# Mutating a nanobody against hydroxymyristoyl-ACP dehydratase

The target was hydroxymyristoyl-ACP dehydratase from a Myxococcales bacterium.

Target sequence: MSAPLRRDFPTGAPRRERDDDRERVTVAVEVPADMLYFSGHFPGYPILPGVAQLVPLVVGQIRGAWADLERPRRLSRLKFRQPIFPGAQLELQLERRGDAARVQFRLLRDGRTCSEGAVDYTPAAA

Starting nanobody, numbered sequentially like the target: QVQLVESGGGSVQAGGSLRLSCAASGQTSRIFAMGWFRQAPGKEREGVAALLREADFTYYADSVKGRFTVSLDNAKNTVYLQMNSLKPEDTALYYCAAQGDLSDIDFLSDNYQYWGQGTQVTVSA

The predicted pose of the binder on its target:
């Protein structure tokens, strides 16, 4: 109770690949047991909540990858296929076409998809 | 089953402030997002502000950004809309809305699952 809980996910250096007008960003992600998101989710059975995957992780990494994408407007086609437990080692895959205001994501553990979906952004104001 | 009850509407002069409240009851543990909408006479209902529960995330319509603040008191299951620097154009019936389906959400679209009956805000010149 004396040490502050961790807010930010430890991540590796992003790896970027570009193929035609498609850009992919891949990030190694760690989920330490001392993350604050496990509080209240659930006593005796901690699971990383979906909103923690979406906002501090996915949206956070998109902001780092594409500075022009500032205001997420819509979350779509979200699927949470497998629970993520403390200590998990994950791979986040982000994909964007050209200067589109949309990023598709997949969050994997050992090659298996845990969650996926898309984030749509409001274009930057002039 | 979720019920939403708005309060805090009223009349104020331009430049003034009001604070709206929306108390949620029922199966509120399933609610992932909450938002505020408004409908002025003769106009379509429009999204004003939204937030995700248990994430530090808010989204505002451009017309209110910098003047309105949405916030949540999880202990009371109550979402607030602080409205500052009010303009006559802000006059509308304000609705609270909530979404329990995290599979697809457009924060300012009016396809939220649950709706309140609204509270009137009137801003005089």

Every structure and every effect on binding described here was predicted by a model rather than measured.

## Trial 1: Lysine in place of Gln99

The nanobody's Gln99, in CDR3, had no steady contact with the target. With lysine there, computed binding went up, and this variant became the parent sequence. Lysine made no steady contact either, so the contacts left the gain unexplained.

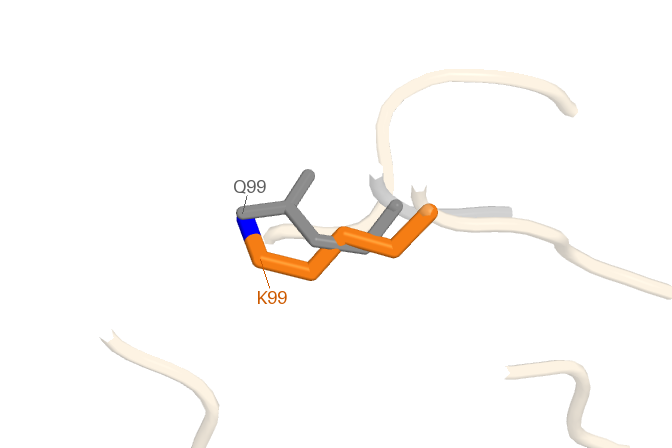
Lysine (orange) in place of Gln99 (gray), with no target residue (blue in other close-ups) near enough to draw. These views use one predicted model apiece and draw its polar contacts as dashes; the text follows the consensus of the predictions, so the two can differ.

## Trial 2: Isoleucine in place of Leu102, leucine in place of Ile105

In CDR3, Leu102 nestled against the target's Gly50, Val51, Leu54 and Phe80, while Ile105 met target Leu75 through both packing and a backbone hydrogen bond. The pair sent computed binding sharply down and was dropped. Ile102 reached only Phe80, and Leu105 kept only the hydrogen bond. Lost hydrophobic contact probably mattered, though this trial could not separate the mutations.

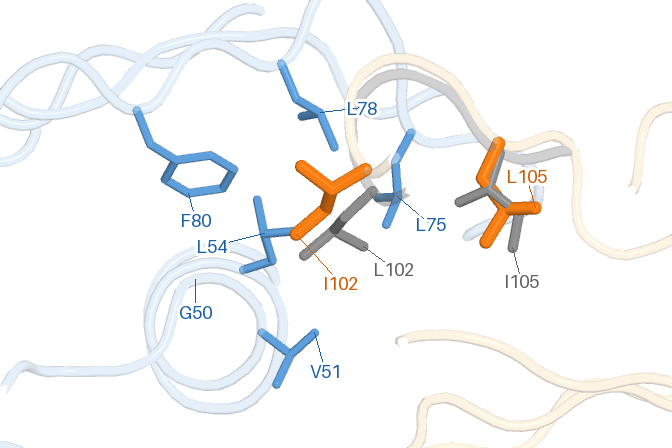
Isoleucine at 102 and leucine at 105, near target Val51, Leu54, Leu75 and Phe80.

## Trial 3: Tyrosine in place of Leu108

Leu108 of CDR3 rested on the target's Arg73. Computed binding fell steeply with tyrosine, and the model could no longer place the nanobody reliably. The larger ring may not have fitted against the arginine.

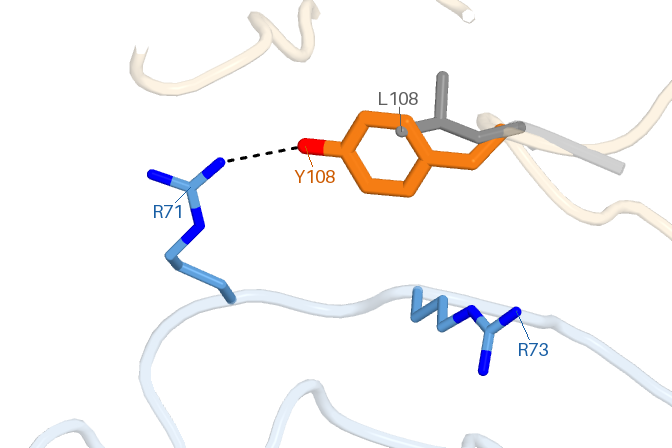
Tyrosine in place of Leu108, by target Arg71 and Arg73.

## Trial 4: Histidine in place of Tyr59

Tyr59, in CDR2, lay across the target's Arg71, Pro72 and Arg73 and hydrogen-bonded to target Thr122. Histidine brought a large drop in computed binding and left the pose uncertain. Its smaller ring probably could not both cover that surface and reach Thr122.

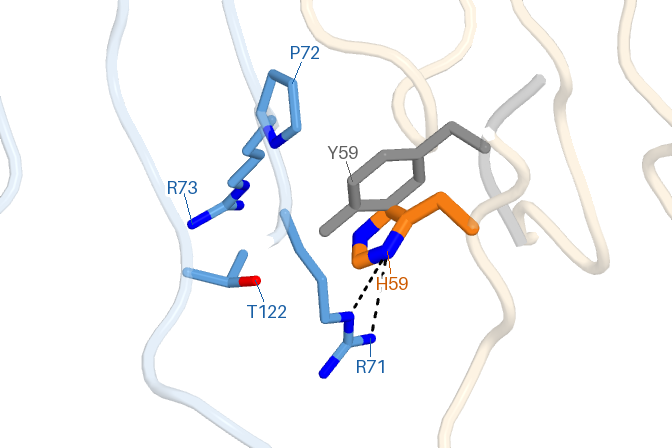
Histidine in place of Tyr59, with target Arg71, Pro72, Arg73 and Thr122.

## Trial 5: Proline in place of Phe32, leucine in place of Ile105

Phe32 of CDR1 only grazed the target's Val51, while Ile105 packed and hydrogen-bonded with target Leu75. Computed binding stayed about level, and neither mutation was kept.

Proline also grazed Val51, and Leu105 retained just the backbone bond. The nanobody's Leu102 traded Val51 and Phe80 for Leu75, and its Asp104 swapped a salt bridge with target Arg74 for a hydrogen bond to target Arg77's backbone. These shifts may have offset one another.

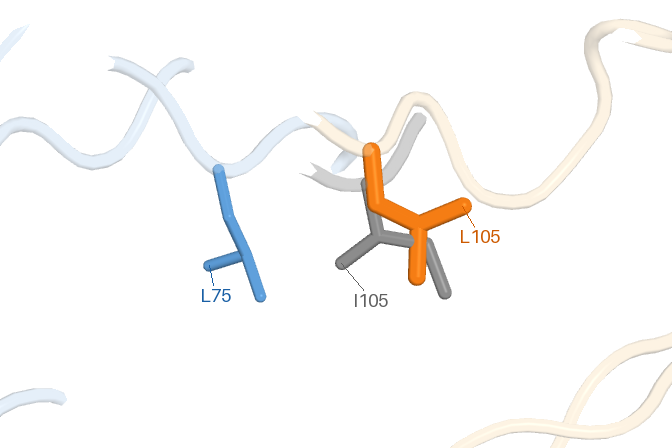
Leucine in place of Ile105, beside target Leu75.

## Trial 6: Glutamine in place of Leu108

This trial put a polar side chain where the nanobody's Leu108 leaned on target Arg73. Computed binding went far down, with no trustworthy pose. Together with the tyrosine result, this suggested that the greasy stem of Arg73 preferred a compact nonpolar partner.

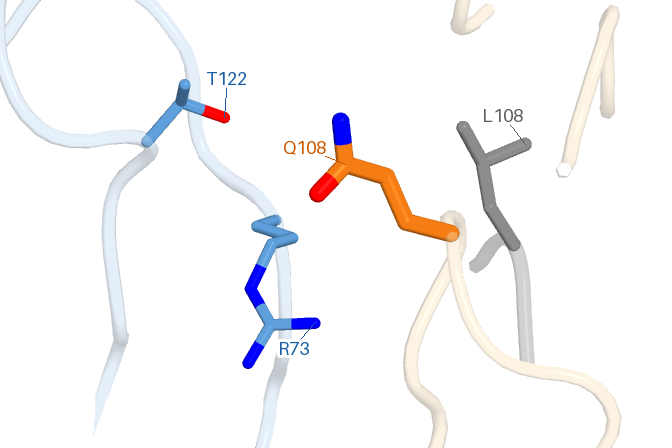
Glutamine in place of Leu108, near target Arg73 and Thr122.

## Trial 7: Arginine in place of Tyr59

Arginine replaced the CDR2 ring that covered target Arg71, Pro72 and Arg73. The result was much lower computed binding and an unresolved docking position. Besides removing the ring, the mutation added positive charge beside two target arginines, which likely repelled it.

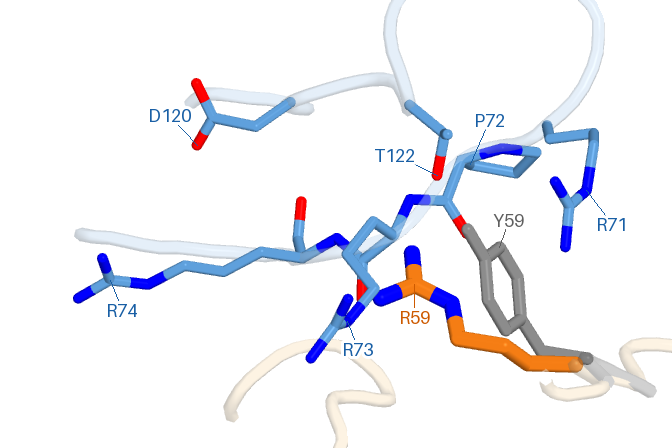
Arginine in place of Tyr59, laid onto the parent's pose near target Arg71, Arg73, Asp120 and Thr122.

## Trial 8: Serine in place of Glu54

Glu54 of CDR2 hydrogen-bonded to the target's His41. Serine cut computed binding heavily. It lost that bond and only brushed target Tyr37 and Val51. The short side chain may have offered too little in exchange, though the lost bond was not necessarily the cause.

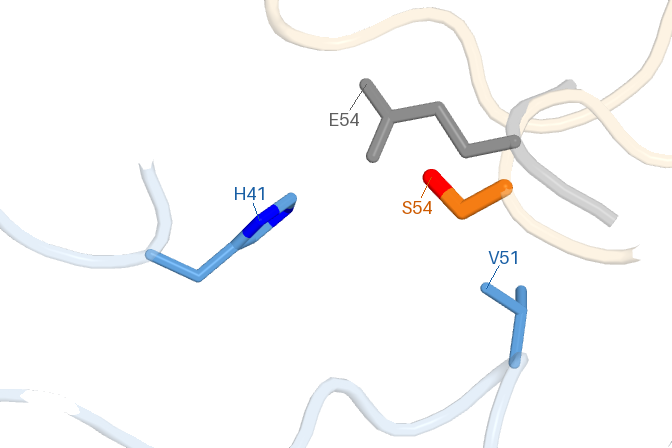
Serine in place of Glu54, with target His41 and Val51.

## Trial 9: Asparagine in place of both Tyr59 and Asp104

The nanobody's Tyr59 covered target Arg71 to Arg73, while Asp104 in CDR3 formed a salt bridge with target Arg74 and touched Ser76. Down went computed binding, by a wide margin, and no dependable pose emerged. Losing the ring might have been enough, so the effect of neutralizing Asp104 remained unknown.

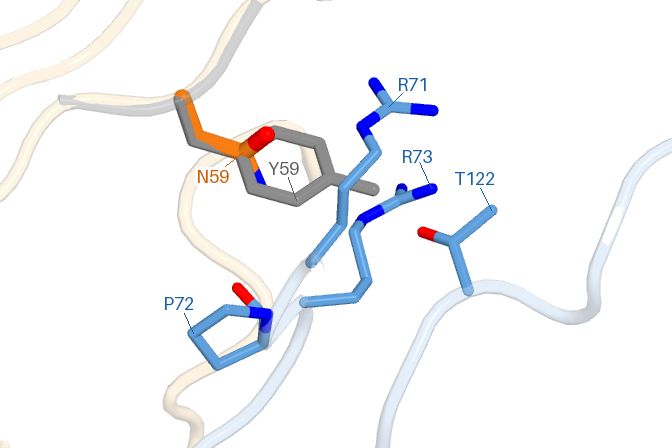
Asparagine in place of Tyr59, laid onto the parent's pose by target Arg71 to Arg73 and Thr122.

## Trial 10: Glutamate in place of Asp106

Asp106 of CDR3 sat against the target's Arg73 and Arg74, forming a salt bridge with Arg73. Glutamate preserved the charge, yet computed binding dropped a long way. The salt bridge and Arg74 contact survived, but the packing on Arg73 did not. One extra methylene apparently spoiled a close fit.

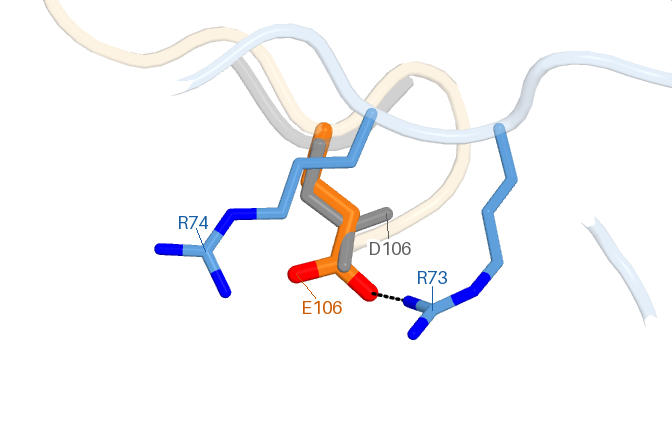
Glutamate in place of Asp106, against target Arg73 and Arg74.

## Trial 11: Threonine in place of Tyr59

Threonine offered a hydroxyl without the ring that spanned target Arg71 to Arg73 and reached Thr122. Computed binding sank far below the parent's. Thr59 merely skimmed Pro72, suggesting again that the ring's breadth and reach mattered.

Elsewhere, the nanobody's Leu52 gained packing on target Val55. Its Asp104 left target Arg74 and took over from Ser103 in bonding to the backbone of target Arg77 and Leu78.

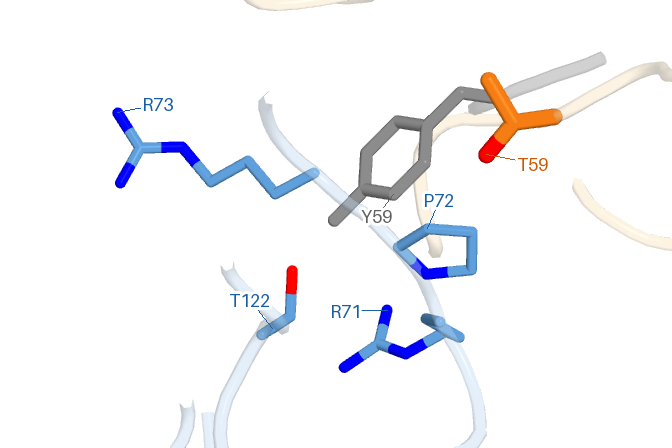
Threonine in place of Tyr59, with target Arg71, Pro72, Arg73 and Thr122.

## Trial 12: Asparagine in place of Leu52

Leu52, in CDR2, made only glancing contact with the target's Val55 and Leu75. Even so, asparagine lowered computed binding greatly and left the pose in doubt. A polar amide was probably a poor neighbor for this hydrophobic patch.

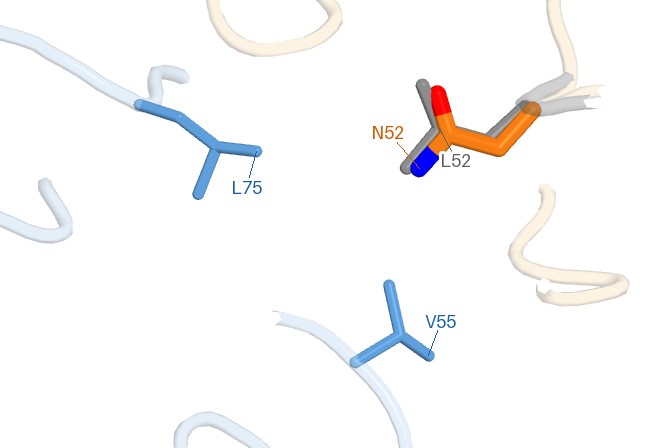
Asparagine in place of Leu52, laid onto the parent's pose near target Val55 and Leu75.

## Trial 13: Leucine in place of Ile105

This mutation now came alone, at the CDR3 residue that packed and hydrogen-bonded with target Leu75. Computed binding went down. The backbone bond held but the packing vanished, so isoleucine's shape seemed the better match. By comparison, the level result in trial 5 hinted that Pro32 had compensated.

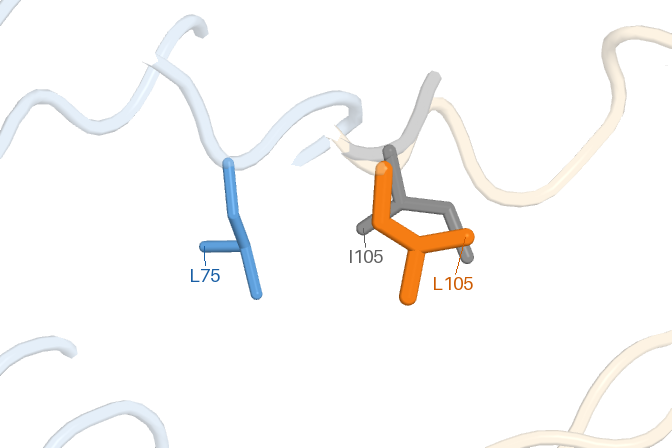
Leucine alone in place of Ile105, facing target Leu75.

## Trial 14: Glutamine in place of Phe57

Phe57 of CDR2 bridged the target's Val55 and Pro72. A steep fall in computed binding followed the switch to glutamine, and the model settled on no clear pose. A flexible polar chain likely could not replace a ring between two nonpolar residues.

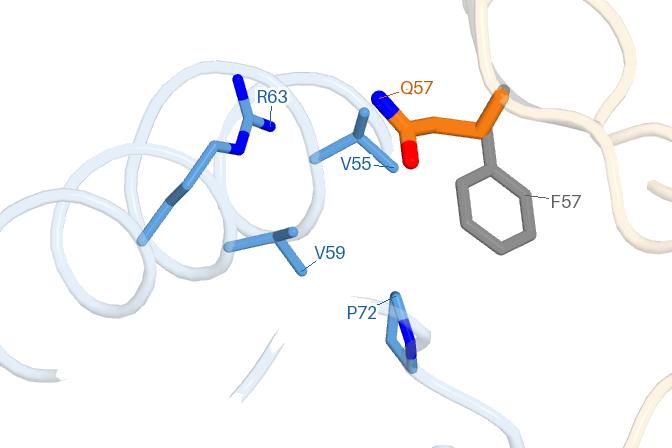
Glutamine in place of Phe57, laid onto the parent's pose near target Val55 and Pro72.

## Trial 15: Valine in place of Ile105

Valine shortened the nanobody side chain resting on target Leu75 by one carbon. Computed binding went down dramatically. Only the backbone bond remained, and neighboring Asp106 lost its packing on target Arg73. Isoleucine's length and branching both appeared to count.

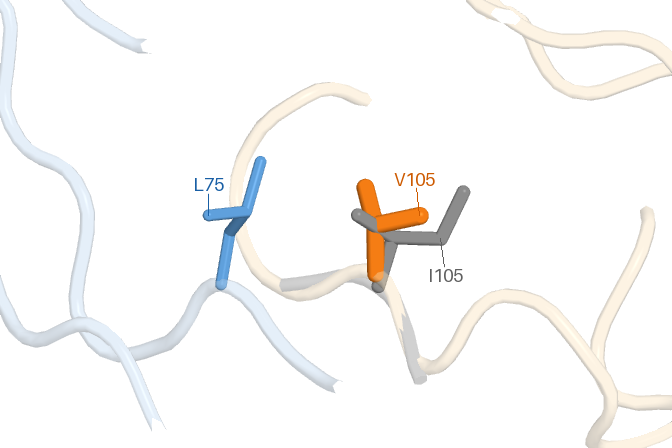
Valine in place of Ile105, next to target Leu75.

## Trial 16: Tryptophan in place of Ser103

Ser103 of CDR3 formed backbone hydrogen bonds with the target's Arg77 and Leu78. With tryptophan, computed binding plunged and the placement became unreliable. The bulky indole may have kept the two backbones apart.

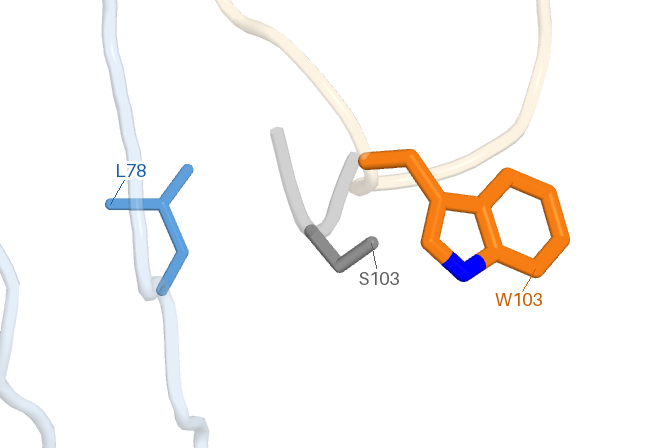
Tryptophan in place of Ser103, laid onto the parent's pose beside target Leu78.

## Trial 17: Isoleucine in place of Leu102

This time only the CDR3 leucine touching target Gly50, Val51, Leu54 and Phe80 was changed. Computed binding rose, and Ile102 joined Lys99 in the parent sequence.

Isoleucine kept all those contacts, unlike in trial 2, where Leu105 accompanied it. The nanobody's Asp104 gave up its salt bridge to target Arg74 and replaced Ser103 in bonding to the backbone of Arg77 and Leu78. Trial 11 had shown that same switch, so it could not explain the gain by itself. A subtly better fit was possible.

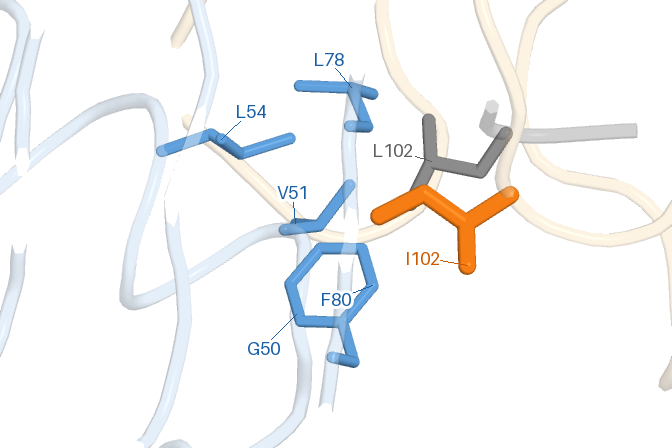
Isoleucine in place of Leu102, among target Gly50, Val51, Leu54, Leu78 and Phe80.

## Trial 18: Isoleucine in place of Leu52, asparagine in place of Glu54

In CDR2, Leu52 lightly touched target Val55, and Glu54 hydrogen-bonded to target His41. Together the mutations took computed binding up, and both were kept.

Ile52 packed against target Val51 and Asn54 brushed it, while the nanobody's Phe107 lost contact with target Pro72. The new packing may have helped, but neither mutation could be credited alone. The His41 bond was dispensable here, leaving serine's result in trial 8 largely unexplained.

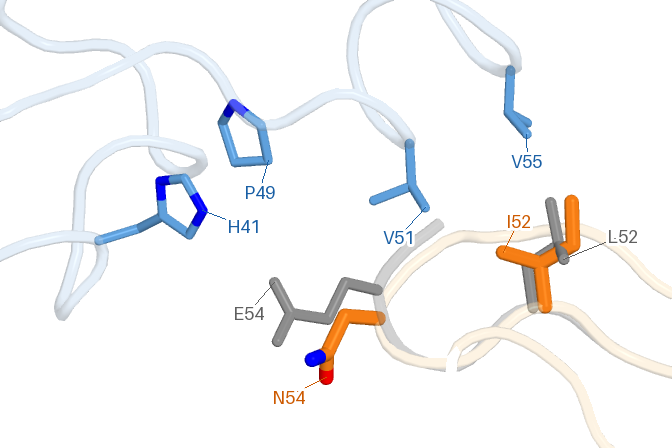
Isoleucine at 52 and asparagine at 54, near target His41, Pro49, Val51 and Val55.

## The final design

The best design carried Ile52, Asn54, Lys99 and Ile102. Its computed binding was far above the starting nanobody's, and its interface was predicted with confidence.

Final sequence: QVQLVESGGGSVQAGGSLRLSCAASGQTSRIFAMGWFRQAPGKEREGVAALIRNADFTYYADSVKGRFTVSLDNAKNTVYLQMNSLKPEDTALYYCAAKGDISDIDFLSDNYQYWGQGTQVTVSA

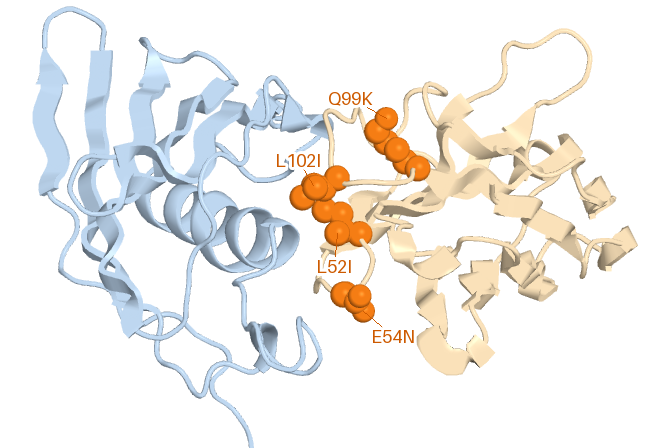
The final complex, with the target pale blue, the nanobody pale orange and the mutated side chains as orange spheres.

## What this target wants from a binder

The predictions favored a CDR3 lying along the target's Arg73 to Ser76 strand, held by backbone bonds from nanobody Ile105 and Phe107. They preferred isoleucine at 105 against target Leu75, and aspartate at 106 and leucine at 108 against target Arg73. In CDR2, they favored Tyr59 across target Arg71 to Arg73, and Phe57 between target Val55 and Pro72.

The target's hydrophobic patch around Val51 was best served by nanobody Ile102, along with Ile52 paired with Asn54. Lys99 was also favored, for no evident reason.

The predictions argued against replacing the nanobody's rings at 57 and 59, polar side chains at 52 and 108, bulk at 103, and serine at 54. Even conservative swaps at 105 and 106 lowered computed binding, suggesting that this strand demanded the exact shape as well as suitable chemistry.